User: The target is UPF0102 protein IAB75_06975 from Cryptobacteroides.

Target sequence: MEDRRHNSGRVGRNGEDLSCRYLIGLGHTVIDRNWRAGHLEIDIVSIDGNGIHFVEVKSRTVPFEAPPQESVTRSKQKKLYDAARRYLAGKGSRLSGDMECHFDIISVIFGRDRADIKFFPDAFIPGL

Starting minibinder sequence: MDKELALENFERLKEYALEGKIDPYHAYEMAKDVGVGKEFIEFGRENYEKFKKYPEFRKLIEQ

Predicted complex (target, then binder):
Amino acid sequence: MEDRRHNSGRVGRNGEDLSCRYLIGLGHTVIDRNWRAGHLEIDIVSIDGNGIHFVEVKSRTVPFEAPPQESVTRSKQKKLYDAARRYLAGKGSRLSGDMECHFDIISVIFGRDRADIKFFPDAFIPGL
Amino acid sequence: MDKELALENFERLKEYALEGKIDPYHAYEMAKDVGVGKEFIEFGRENYEKFKKYPEFRKLIEQ
């Protein structure tokens, strides 16, 4: 098993940890991490004054990675949207009537001594 | 997660649980991940009347 990047190694966990710290620093409350239902996944679920956020974390290590394509494919958009619907039908059922839903991306790029974090709020709007 | 930020997030989790926006057992699991699970149980006991309606969390705070 050589592709342990999704959260099995220190780099993957560090990327999610840094993302949670970043979101908390922006005033979010992190209410769930690494939620799964079957093959549906949500990396971070958080709340702020704008509503509930379903956040995808993308981590990469320099010195060389292909230029990042931070766009979200239609297939990936659908999977995250389906995951959010499933979350709101279960764990998040107390939230769905009162909050707008946001779909965000955080990109974490690890260098030698630091990480560069980019936040892409509302990276896509489902159903459009 | 930094302990300082984890504690800040913990305070916000308590408020959401009191408001009924998150299940208190779910909030407890988040608090436990950062080493303040016992503190969340004590918070639950201090607010028993609000939380007794959640069966799974009620078990934790009644022990």

All structures and effects on binding here are computed predictions, not measurements.

Does tyrosine in place of the binder's Leu5 weaken or strengthen its grip on the target?

Model: It strengthens the predicted grip. Leu5, in the binder's first helix, rests against the target's Arg21 and Ile24. Tyrosine keeps both contacts and reaches Gly25, while binder Glu8 also comes to touch Ile24. The larger ring probably covers this target helix better. The variant becomes the parent sequence, on which the next edit is made.

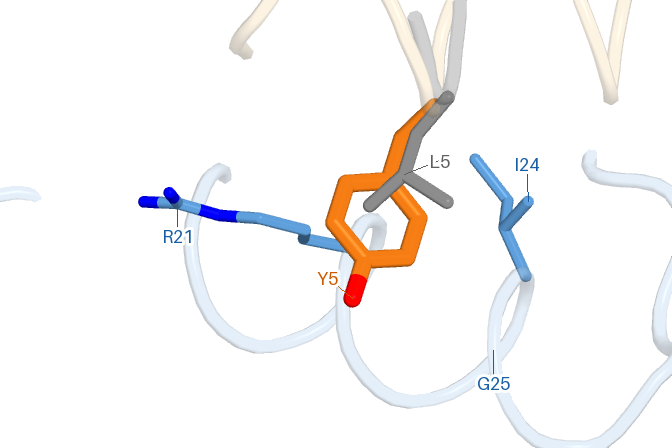
Tyrosine in place of Leu5 beside target Arg21, Ile24 and Gly25, with the old side chain gray, the new one orange and target residues blue. Each close-up shows one of several predicted models, with close polar atoms joined by dashes; a bond that most other predictions lack is treated as absent in the text.

User: What is the impact of leucine in place of Glu8 on binding strength?

Model: Predicted binding strength increases greatly. Both side chains touch target Ile24, but leucine offers that nonpolar residue a partner with no charge, which plausibly explains the gain. Binder Arg12 loses a hydrogen bond to the backbone of target Gly27, apparently an affordable loss. Leu8 joins Tyr5 in the parent sequence.

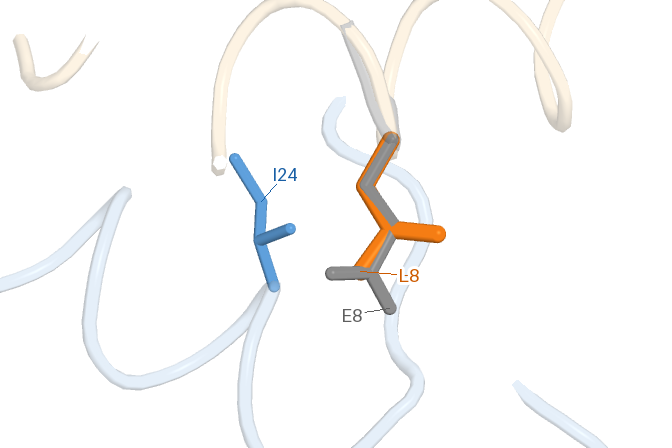
Leucine in place of Glu8, beside target Ile24.

User: Should I expect tryptophan in place of Asp2 to leave binding intact, or change it?

Model: Expect a change, much for the worse. Asp2, in the binder's opening loop, forms a salt bridge with target Arg21. Tryptophan lies against that arginine but cannot pair with its charge, and binder Met1 loses touch with target Cys20 and Ile24. Either loss could contribute. Asp2 stays.

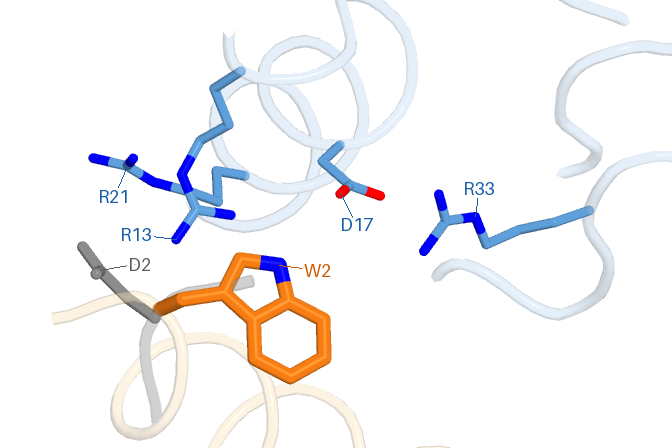
Tryptophan in place of Asp2, with target Arg13, Asp17, Arg21 and Arg33.

User: Briefly, what is the binding consequence of phenylalanine in place of Arg12?

Model: A large predicted decline. From the first helix, Arg12 hydrogen-bonds to the target backbone at Ile24 and His28 and lies against Gly27 and Thr29. Phenylalanine retains only the Thr29 contact, and binder Asp2 loses its salt bridge to target Arg21. Backbone oxygens exposed where a helix ends probably call for a hydrogen-bond donor, which this ring lacks. Arg12 is kept.

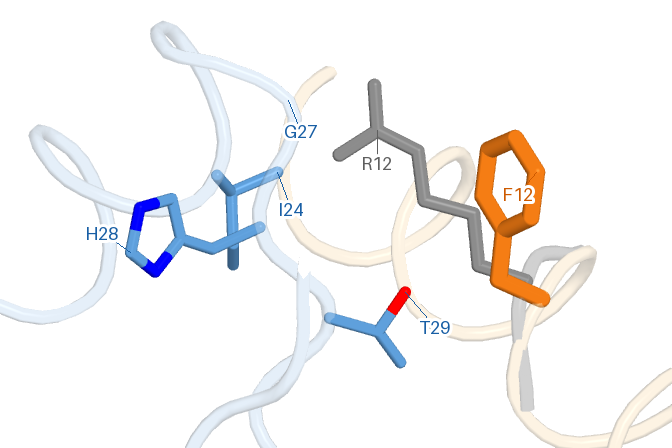
Phenylalanine in place of Arg12, with target Ile24, Gly27, His28 and Thr29.

User: Does threonine in place of Asn9 weaken or strengthen the grip?

Model: It sharply weakens the modelled grip. Asn9, in the first helix, touches target Ile24 and Val30 and hydrogen-bonds to the backbone of Val30, in a strand. With threonine, the binder cannot be placed reliably, so there are no new contacts to interpret. The shorter, branched side chain may fail to reach that backbone. The edit is dropped.

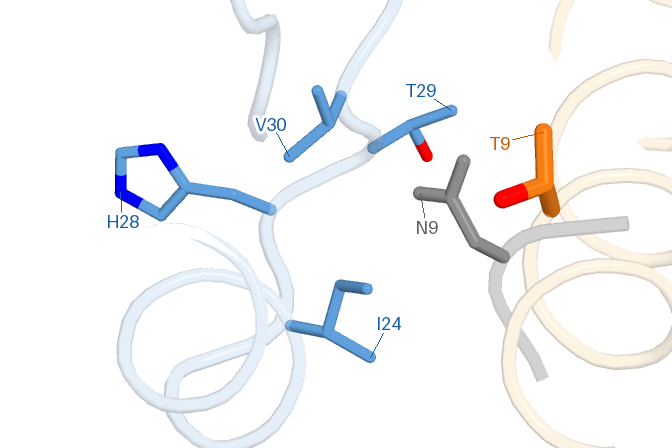
Threonine in place of Asn9, with target Ile24, His28, Thr29 and Val30.

User: How does phenylalanine in place of Tyr5 affect binding strength?

Model: Computed binding strength is essentially unaffected. Phenylalanine meets target Arg21, Ile24 and Gly25 just as tyrosine does, suggesting that the ring does the work and the hydroxyl adds little. The parent sequence keeps Tyr5.

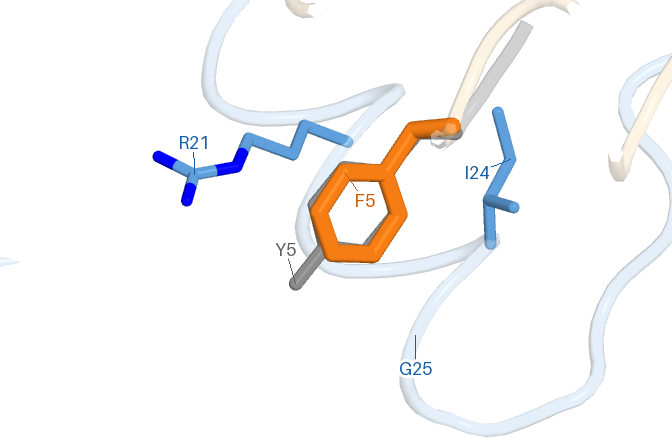
Phenylalanine in place of Tyr5, beside target Arg21, Ile24 and Gly25.

User: Would leucine in place of Tyr5 leave binding intact, or change it?

Model: It changes predicted binding for the worse. Returning to leucine preserves the contacts with target Arg21 and Ile24 but gives up Gly25, and binder Met1 loses target Cys20. The ring's extra reach seems to matter with Leu8 present too, so Tyr5 stays.

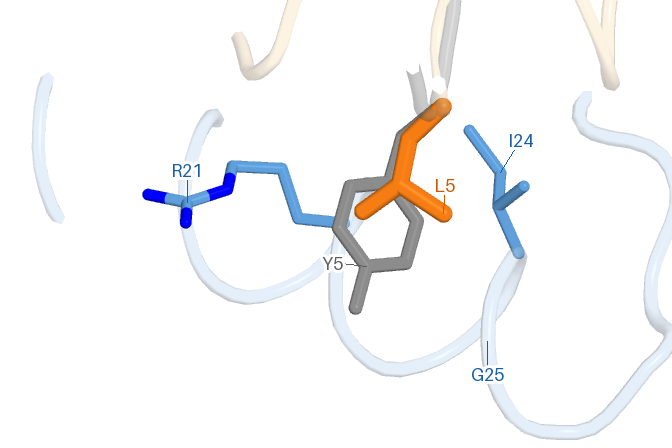
Leucine in place of Tyr5, beside target Arg21, Ile24 and Gly25.

User: Sum up the binding consequence of serine in place of Asn9.

Model: A steep predicted decline. Where asparagine bonds to the backbone of target Val30, the serine variant yields no trustworthy bound arrangement. Serine is unbranched, so branching alone is unlikely to explain the threonine result. A short hydroxyl side chain appears unable to replace the amide, and Asn9 remains.

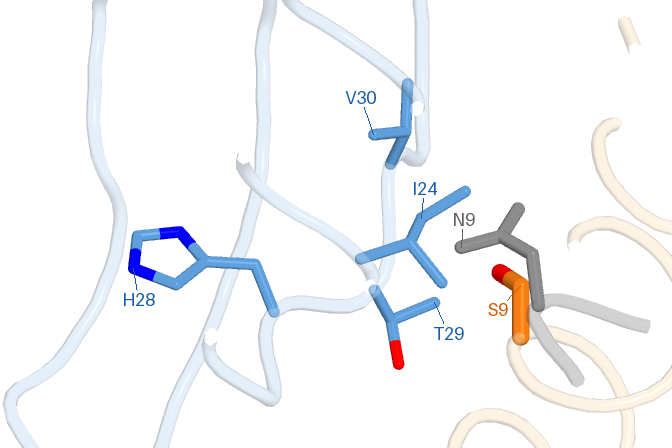
Serine in place of Asn9, with target Ile24, His28, Thr29 and Val30.

User: Does alanine in place of the binder's Met30 loosen or tighten the grip?

Model: It tightens the predicted grip. Met30, in the second helix, lies across target Val30, Ile31 and Asp32, whereas alanine touches only Ile31. Binder Leu13 also loses its contact with Ile31. However, binder His26 gains a hydrogen bond to target Tyr87, and binder Glu29 gains a salt bridge with target Lys91. Removing bulk may let this helix settle into a better position. Ala30 joins Tyr5 and Leu8 in the parent sequence.

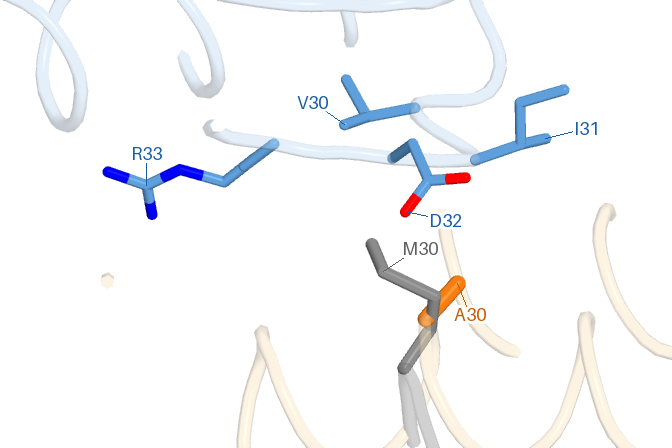
Alanine in place of Met30, with target Val30, Ile31, Asp32 and Arg33.

User: Identify the impact of asparagine in place of Arg12 on binding strength.

Model: Modelled binding strength decreases. Asparagine touches and hydrogen-bonds to target Thr29, but loses arginine's Gly27 contact and its backbone bonds to Ile24 and His28. Being polar seems insufficient without arginine's length. The parent sequence is unchanged.

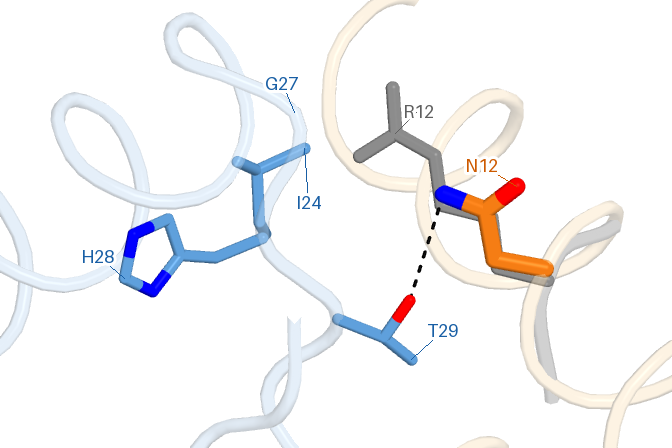
Asparagine in place of Arg12, with target Ile24, Gly27, His28 and Thr29.

User: Should I expect glutamine in place of Tyr5 to preserve binding or alter it?

Model: Expect it to alter binding for the worse. Glutamine still touches target Arg21 and Ile24 and adds a hydrogen bond to the Arg21 backbone. As with leucine, though, the Gly25 contact disappears and binder Met1 loses target Cys20. The added bond apparently cannot make up for the ring's coverage, so Tyr5 is retained.

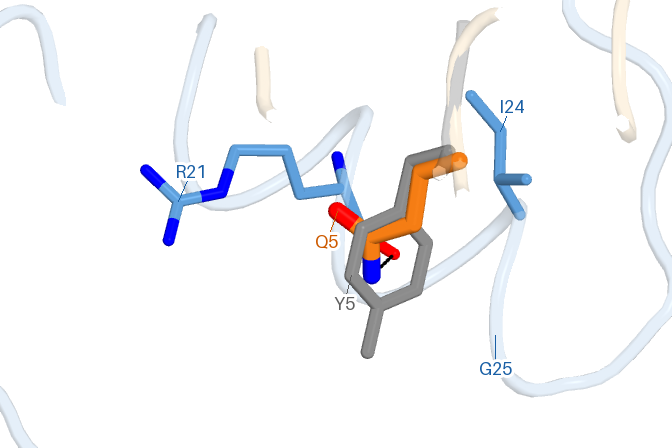
Glutamine in place of Tyr5, beside target Arg21, Ile24 and Gly25.

User: What does glutamine in place of Met1 mean for binding?

Model: A predicted decline. Met1, at the tip of the binder, rests on target Cys20 and Ile24, while glutamine finds no lasting contact. This nonpolar patch probably suits methionine better than a polar amide. Met1 stays.

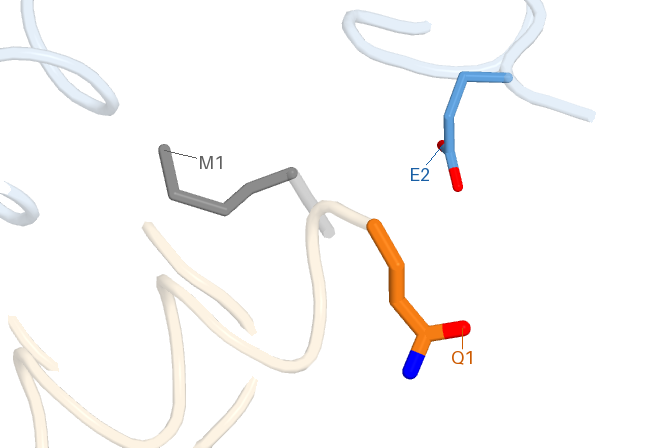
Glutamine in place of Met1, with the old binder laid onto the new pose and target Glu2 drawn.

User: Does glutamine in place of Glu29 weaken or strengthen the grip?

Model: Neither, the predicted grip is essentially unchanged. The salt bridge from this second-helix position to target Lys91 becomes a hydrogen bond to the same lysine, so a neutral polar partner seems to serve about as well. The parent sequence keeps Glu29.

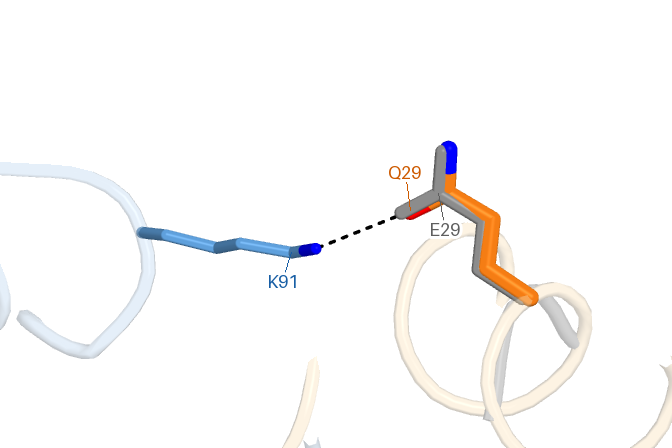
Glutamine in place of Glu29, beside target Lys91.

User: What does phenylalanine in place of Asn9 do to binding strength?

Model: Computed binding strength falls greatly. In the current parent sequence, Asn9 sits against target Ile24, Thr29 and Val30 and bonds to the Val30 backbone. Phenylalanine's side chain cannot form that bond and may crowd the site, though the variant's placement is too uncertain to show this. The edit is not kept.

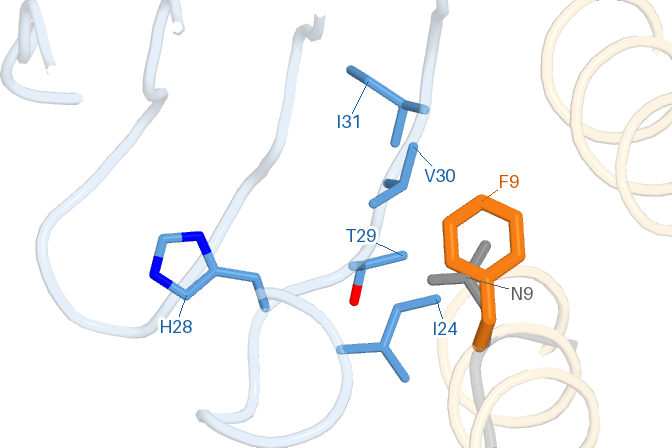
Phenylalanine in place of Asn9, with the variant laid onto the earlier design's pose and target Ile24, His28, Thr29, Val30 and Ile31 drawn.

User: Would leucine in place of Asn9 leave binding as it is, or change it?

Model: It changes predicted binding, much for the worse. Leucine is close to asparagine in size and still touches target Ile24, Thr29 and Val30, but the backbone hydrogen bond is gone. Binder Met1 also loses target Cys20. With the local contacts preserved, the missing bond is the likeliest cause. Asn9 is retained.

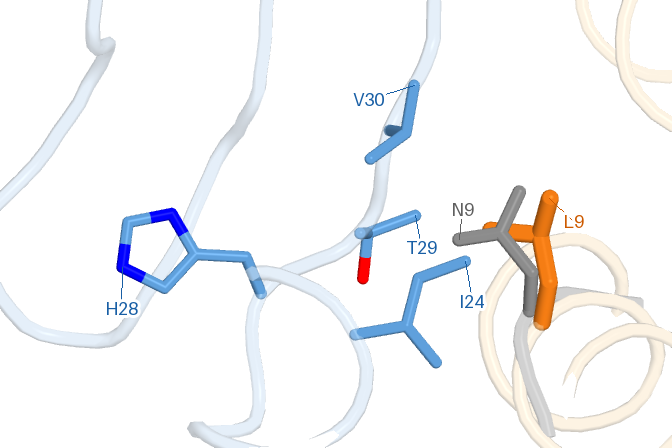
Leucine in place of Asn9, with target Ile24, His28, Thr29 and Val30.

User: Briefly describe the binding consequence of arginine in place of Asn9.

Model: A large predicted decline. No dependable pose emerges to compare with asparagine's hold on target Val30. Arginine can donate hydrogen bonds, but is probably too long to reproduce the amide's geometry. The parent sequence stays as it is.

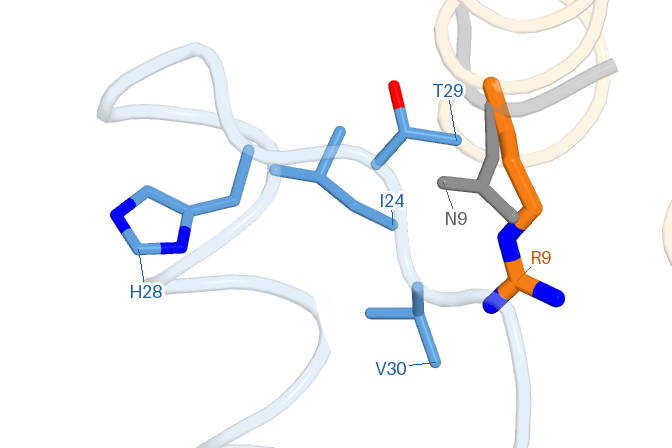
Arginine in place of Asn9, with target Ile24, His28, Thr29 and Val30.

User: Which design is best overall, and what does this target want from a binder?

Model: The best design carries tyrosine in place of Leu5, leucine in place of Glu8 and alanine in place of Met30. It is predicted to bind far better than the start, with a confidently modelled interface.

Final sequence: MDKEYALLNFERLKEYALEGKIDPYHAYEAAKDVGVGKEFIEFGRENYEKFKKYPEFRKLIEQ

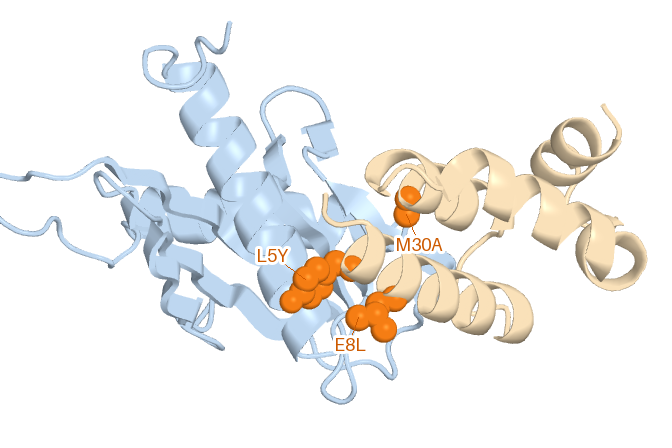
The whole final complex, with the target pale blue, the binder pale orange and side chains that differ from the start as orange spheres.

The predictions favor nonpolar cover around target Ile24, supplied by binder Met1, Leu8 and an aromatic ring at position 5, either tyrosine or phenylalanine. They also favor hydrogen bonds to the target backbone, from binder Asn9 to Val30 and from binder Arg12 to Ile24 and His28. Asn9 looks especially strict, since every replacement tried fares far worse.

On the binder's second helix, they favor small alanine over methionine at position 30, with His26 bonding to target Ile31, Asp32 and Tyr87, and either glutamate or glutamine at position 29 facing target Lys91. His26 is untested by edits, as are binder Leu13, Tyr16 and Ile22, which together cover target Thr29, Ile31 and Ile47.

The predictions argue against glutamine at binder positions 1 and 5, tryptophan in place of Asp2, and edits that give up the backbone bonds at positions 9 and 12, even when the new side chain still touches the target.